The target was the gene 1.2 protein of Enterobacteria phage T3, and the binder was a nanobody (VHH).

Target sequence: MMMGRIYSGNLNDYKDAVARLQEDHDVTVKMESFSYENPAKMCRSCGEVLSVFTRSGHLVASRTFEHSDSDVQINAQTAWLRKVHSELKHWK

Starting nanobody: QLQLVESGGGLVQAGGSMRLSCAASGTGYLVEMGWHRQAPGKQRELVAKIILEKPYYDDSVKGRFTISRDNTKNTVYLQMNSLKVEDTAVYYCAASRLFESDKIYWGQGTQVTVSS

Here is the predicted structure of the unmutated complex.
């Protein structure tokens, strides 16, 4: 089994943001990781595409997060998920 | 910019049915779409809205009207059954984007006339 990417930052906050968003608004959060050689930065680059879908599969929001292999942080993803949660909250 | 185009209005006999459509064009994710109506001499009032996939109805149309959303076409529909003369109005499509939730985009309106 391939191990997932290890992130610096507060992983518990990330997990909480995912759970609250999914439970409060009946949506699914998906994260797809990627990496590639980045000649402009003379290093490997990596990142994630976070997507939020309704139960029926309608895309509600999506954002790409890009970082180097040596600076893989999760806090920006957490902040974005909390913003999506906040924007959706006024509907409940 | 988001533009909304309504279609499907017209003349129908009381007791009949009619389906309105509203297609959204533009970028961004729509969190709310819905329908309002304005009868002559009256204020514009909510008829139905759908937030993500959950519908909400004004009491005057519950059981007769159904709102639905086509995720692939960014289009909202209003199926109107058991129409009454009192349903005669201009029907306006409304929508909001996720990150502009305090801004409502409106269509130009489509006339629905129910004759007895």
């Amino acid at each position: 089994m391939m191990m997932g990417r290890i992130y610096s930052g507060n992983l518990n906050d990330y997990k909480d943001a995912v759970a609250r968003l999914q439970e409060d608004h009946d949506v699914t959060v998906k994260m797809e990781s990627f990496s590639y050689e980045n000649p402009a930065k003379m290093c490997r680059s990596c990142g994630e595409v976070l997507s939020v879908f309704t139960r029926s599969g309608h895309l509600v929001a999506s954002r790409t997060f890009e970082h180097s292999d040596s600076d893989v942080q999760i806090n920006a993803q957490t902040a974005w998920l909390r913003k999506v949660h906040s924007e959706l909250k006024h509907w409940k | 910019q988001l533009q909304l185009v309504e279609s499907g209005g017209g003349l129908v006999q009381a007791g009949g049915s009619m389906r309105l459509s509203c297609a959204a064009s533009g970028t961004g994710y729509l969190v709310e779409m819905g329908w309002h109506r304005q009868a002559p001499g009256k204020q514009r009032e909510l008829v139905a809205k759908i937030i993500l996939e959950k519908p909400y109805y004004d009491d005057s149309v519950k059981g007769r009207f159904t709102i639905s959303r086509d995720n692939t076409k960014n289009t909202v529909y209003l199926q109107m059954n058991s129409l009454k003369v009192e349903d005669t109005a201009v029907y306006y499509c409304a929508a909001s984007r996720l990150f502009e939730s305090d801004k409502i985009y409106w269509g130009q309106g489509t006339q629905v006339t129910v004759s007895s």

The site on the target combined a helical face (W80, K83, V84, S86, E87, L88, H90 and W91) and the terminal K92 with two other segments, H25 to V27 and a loop and strand running from T54 to A61. Residues were numbered sequentially along each chain, without an antibody numbering scheme. No experiments were involved; all structures and binding effects were computed predictions.

## Round 1: I51V

The CDR2 mutation I51V left predicted binding unchanged. Neither the starting nanobody nor this variant, shorter by one carbon, could be placed reliably on the target. The starting sequence remained the baseline.

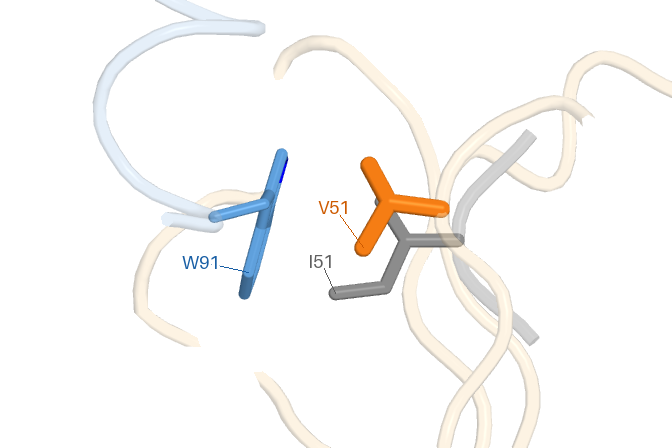
I51V beside target W91, with the old side chain in gray, the new one in orange and the target in blue. Only one of the repeated predictions is pictured each time, with dashes for its possible hydrogen bonds; a bond that most other predictions lack is treated as absent in the text.

## Round 2: F99D

With F99D in CDR3, the modelled interaction was as poor as before. Exchanging an aromatic ring for a carboxylate produced no dependable binding mode, and F99 was retained.

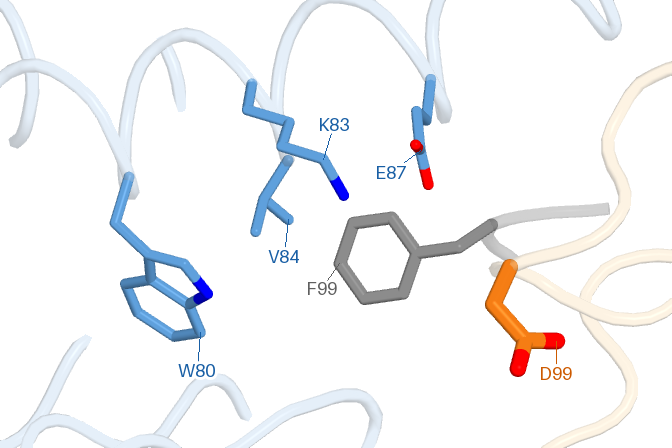
F99D with target W80, K83, V84 and E87.

## Round 3: Y29W

Y29W in CDR1 made no difference to predicted binding. The indole offered more aromatic surface than the phenol, but the nanobody's position stayed uncertain and the mutation was dropped.

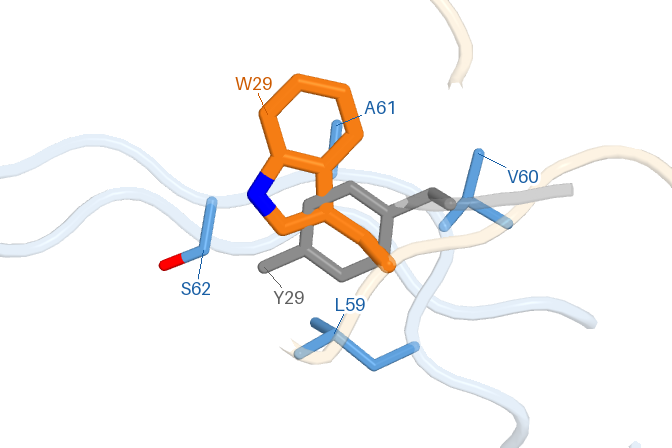
Y29W with target L59, V60, A61 and S62.

## Round 4: L98W

Predicted binding was unchanged by L98W in CDR3. A large ring in place of a branched aliphatic side chain did not yield a well-defined complex, so L98 stayed.

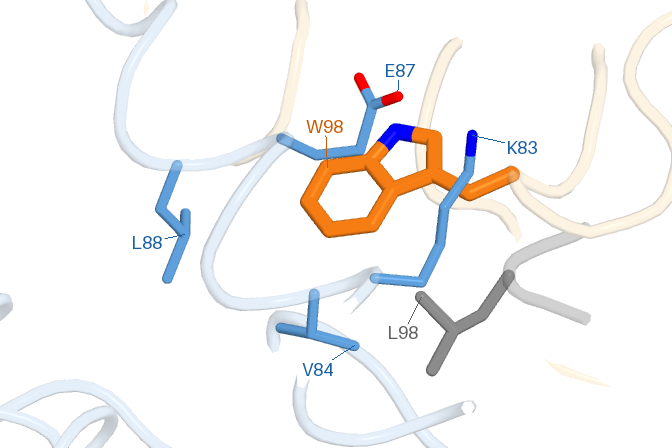
L98W with target K83, V84, E87 and L88, the old binder overlaid on the new pose.

## Round 5: S101W

S101W, also in CDR3, left the modelled interaction at the same poor level. Despite the added hydrophobic bulk, no contacts could be trusted, and the baseline stood.

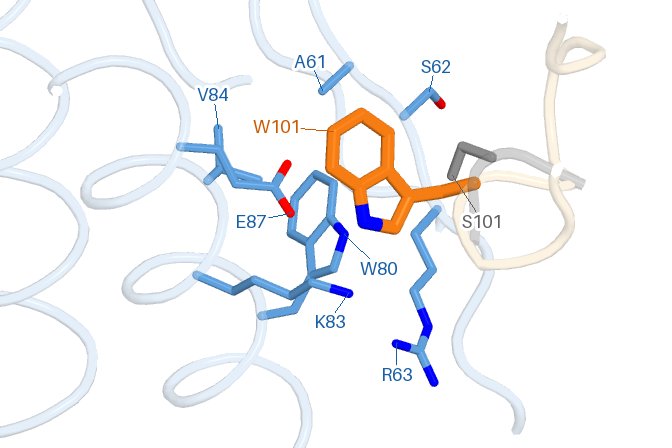
S101W with target residues including R63, W80, V84 and E87, the old binder overlaid on the new pose.

## Round 6: E53H

E53H in CDR2 neither improved nor reduced predicted binding. Replacing this negative charge with an imidazole left the placement unresolved, and E53 was kept.

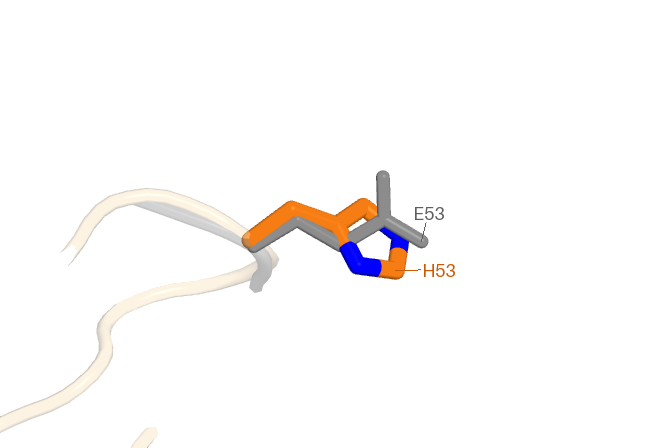
E53H, with the old binder overlaid on the new pose and no target residue near enough to draw.

## Round 7: S101Y

After S101Y, predicted binding was again unchanged. Like tryptophan at this CDR3 position, tyrosine failed to settle the nanobody on the target, and it was not carried forward.

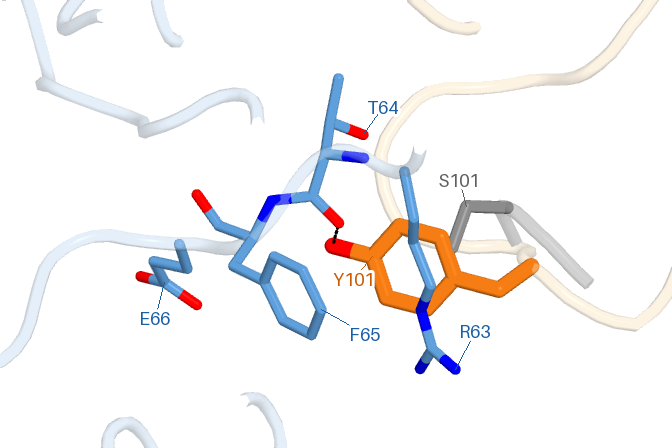
S101Y with target R63, T64, F65 and E66, the old binder overlaid on the new pose.

## Round 8: L52W

The CDR2 mutation L52W had no effect on predicted binding and was discarded. As with the earlier tryptophan substitutions, a larger side chain was not enough to establish a credible interface.

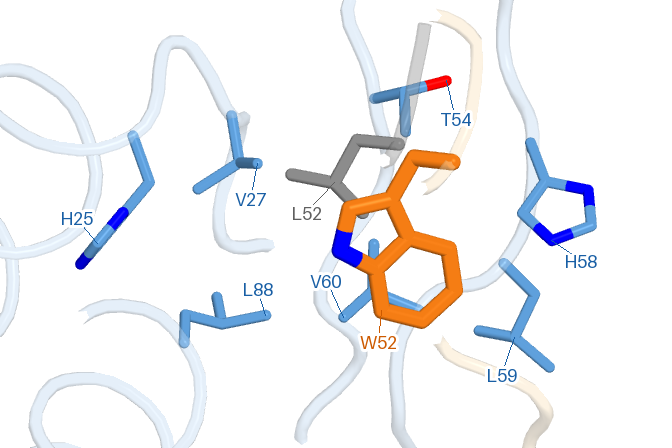
L52W with target residues including H25, T54, V60 and L88.

## Round 9: E32V

E32V in CDR1 greatly improved predicted binding. With E32 the nanobody had lacked a reliable orientation, whereas it now adopted one in which V32 rested against target W91.

Glutamate is costly to bury because its charged group must give up water, while valine presents a compact, nonpolar surface that suits an indole ring. The mutation probably allowed target W91 to sit against the nanobody without that penalty, although the effects of removing the charge and adding the valine were not separated. E32V became the baseline.

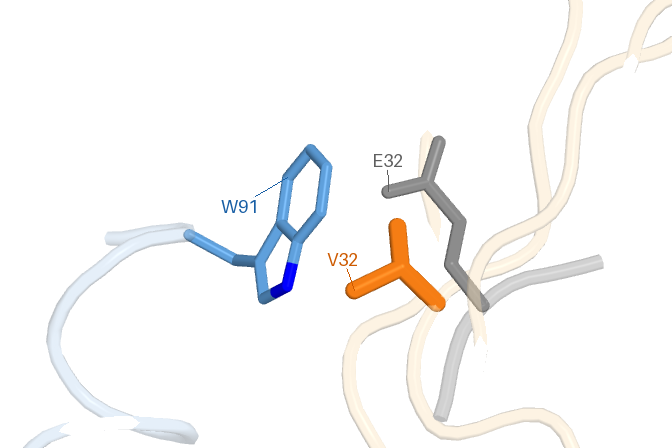
E32V with target W91.

## Round 10: I51F

Adding I51F in CDR2 made the modelled interaction slightly stronger. I51 had contacted target W91 and K92, and F51 kept both while also reaching L88. The larger ring plausibly covered more of the nonpolar patch around W91.

Other contacts shifted too. Binder V31 gained packing against target W91, and the backbones of binder R97 and L98 formed hydrogen bonds to the same residue. Hydrogen bonds were lost from binder K49 to the W91 backbone, and from binder S101 and the F99 backbone to target E87. This exchange may explain why the gain was small. The baseline became E32V/I51F.

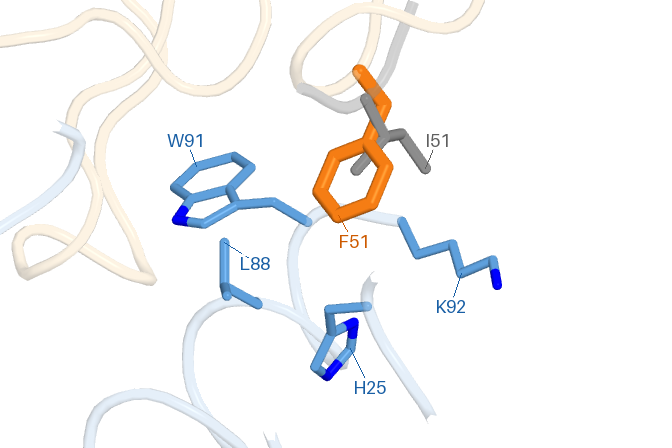
I51F with target H25, L88, W91 and K92.

## Round 11: K54R

K54R in CDR2 left predicted binding essentially unchanged. K54 had only grazed target D26, and R54 lay near target K92, another positive charge, so neither side chain appeared to form a useful ion pair. The binder's F99 backbone regained its hydrogen bond to target E87, while the R97 and L98 backbones lost theirs to target W91. K54 was retained.

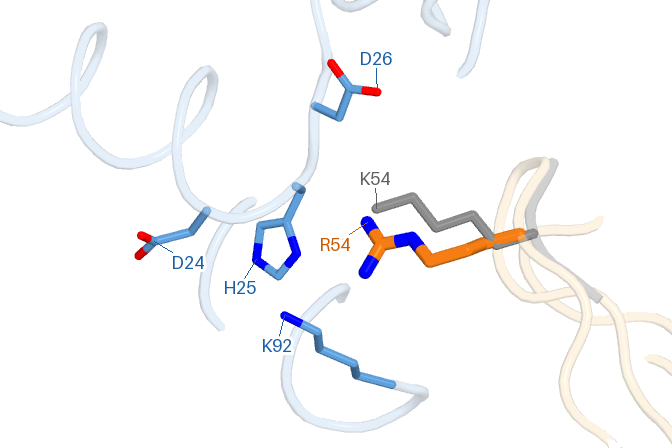
K54R with target D24, H25, D26 and K92.

## Round 12: Y29F

The modelled interaction was about as strong with Y29F in CDR1 as without it. Y29 had lain against target T54 and V60, and F29 touched L59 as well. Elsewhere, binder E53 lost its hydrogen bond to the target S56 backbone, and the CDR3 backbone bonds switched as in round 11. The result suggested that the ring supplied the useful packing and the hydroxyl mattered little. The baseline kept Y29.

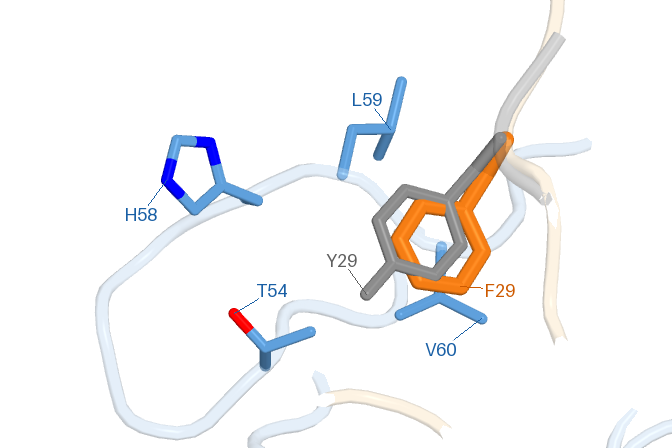
Y29F with target T54, H58, L59 and V60.

## Round 13: E53D

Predicted binding was reduced by E53D in CDR2. E53 had packed against target T54 and hydrogen-bonded to T54 and S56, including the S56 backbone. D53 preserved these contacts and added a bond to the target R55 backbone. Binder K49 also bonded to the target W91 backbone, and binder L52 met target T54.

The contacts therefore did not explain the decline. One possibility was that aspartate, shorter by a methylene, reached this polar loop only at some cost in geometry or desolvation. The mutation was rejected.

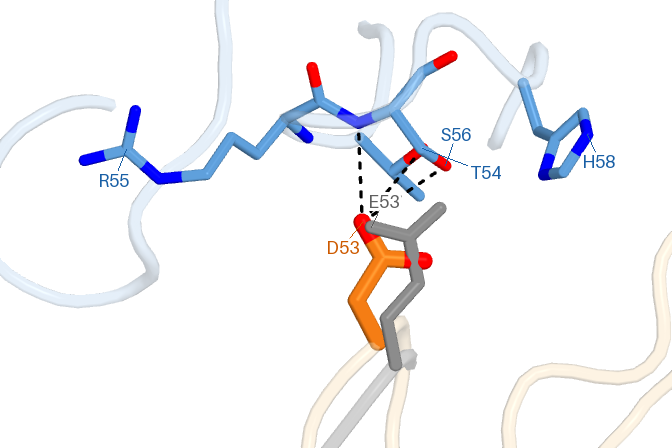
E53D with target T54, R55, S56 and H58.

## Round 14: S96R

With S96R in CDR3, the modelled interaction got weaker. Both serine and arginine packed against target W91, but binder L52 lost contact with target L88. The CDR3 backbone bonds also switched from W91 to E87, a shift that had carried no evident penalty in rounds 11 and 12. A long, charged side chain may have fitted poorly beside the indole, though the contacts did not establish this. S96 stayed in the baseline.

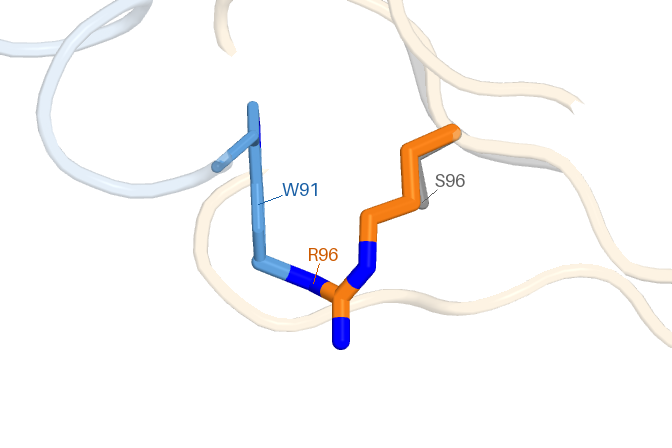
S96R with target W91.

## Round 15: D102Y

D102Y in CDR3 improved predicted binding. D102 had made only marginal contact with target W91, whereas Y102 packed against E87, H90 and W91, which lay together on one side of the helix. The broad ring probably covered surface that aspartate could not, and removing a negative charge near target E87 may also have helped.

Hydrogen bonds returned from binder K49 to the target W91 backbone and from the binder F99 backbone to target E87, while those from the R97 and L98 backbones to W91 were lost. D102Y was kept.

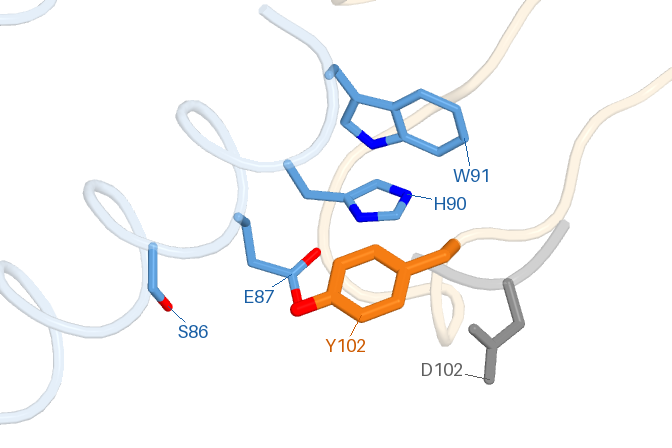
D102Y with target S86, E87, H90 and W91.

## Final design and target preferences

The best design was E32V/I51F/D102Y. Its predicted binding was greatly improved over the start, and its interface was modelled with confidence.

Final nanobody: QLQLVESGGGLVQAGGSMRLSCAASGTGYLVVMGWHRQAPGKQRELVAKIFLEKPYYDDSVKGRFTISRDNTKNTVYLQMNSLKVEDTAVYYCAASRLFESYKIYWGQGTQVTVSS

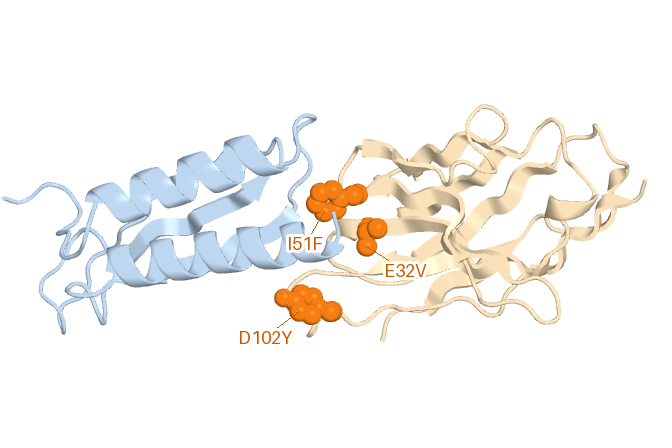
The final complex, with the target in pale blue, the binder in pale orange and the side chains changed by E32V/I51F/D102Y as orange spheres.

The predictions favored a largely nonpolar surface around target W91 and its helical neighbors. On the binder, this meant a small hydrophobic residue at position 32, which gave the largest gain, a tyrosine at 102 and, more modestly, a phenylalanine at 51. Binder V31, S96 and I104 completed the packing around W91, and K49 bonded to the target backbone at W91 and K92. Binder L98 and F99 extended the interface over target K83, E87 and L88.

At the target's loop and strand, the predictions favored glutamate over aspartate at binder position 53, which hydrogen-bonded to T54 and S56. They accepted either tyrosine or phenylalanine at position 29, against target T54 and V60. Binder L52 and the framework residue N71 added contacts with target V60 and H58, respectively.

The models argued against acidic residues at binder positions 32 and 102, arginine at 96 and a shortened acid at 53. Arginine at 54 offered no predicted benefit, nor did large aromatics at 29, 52, 98 or 101, although those aromatics were tried only while E32 was still present.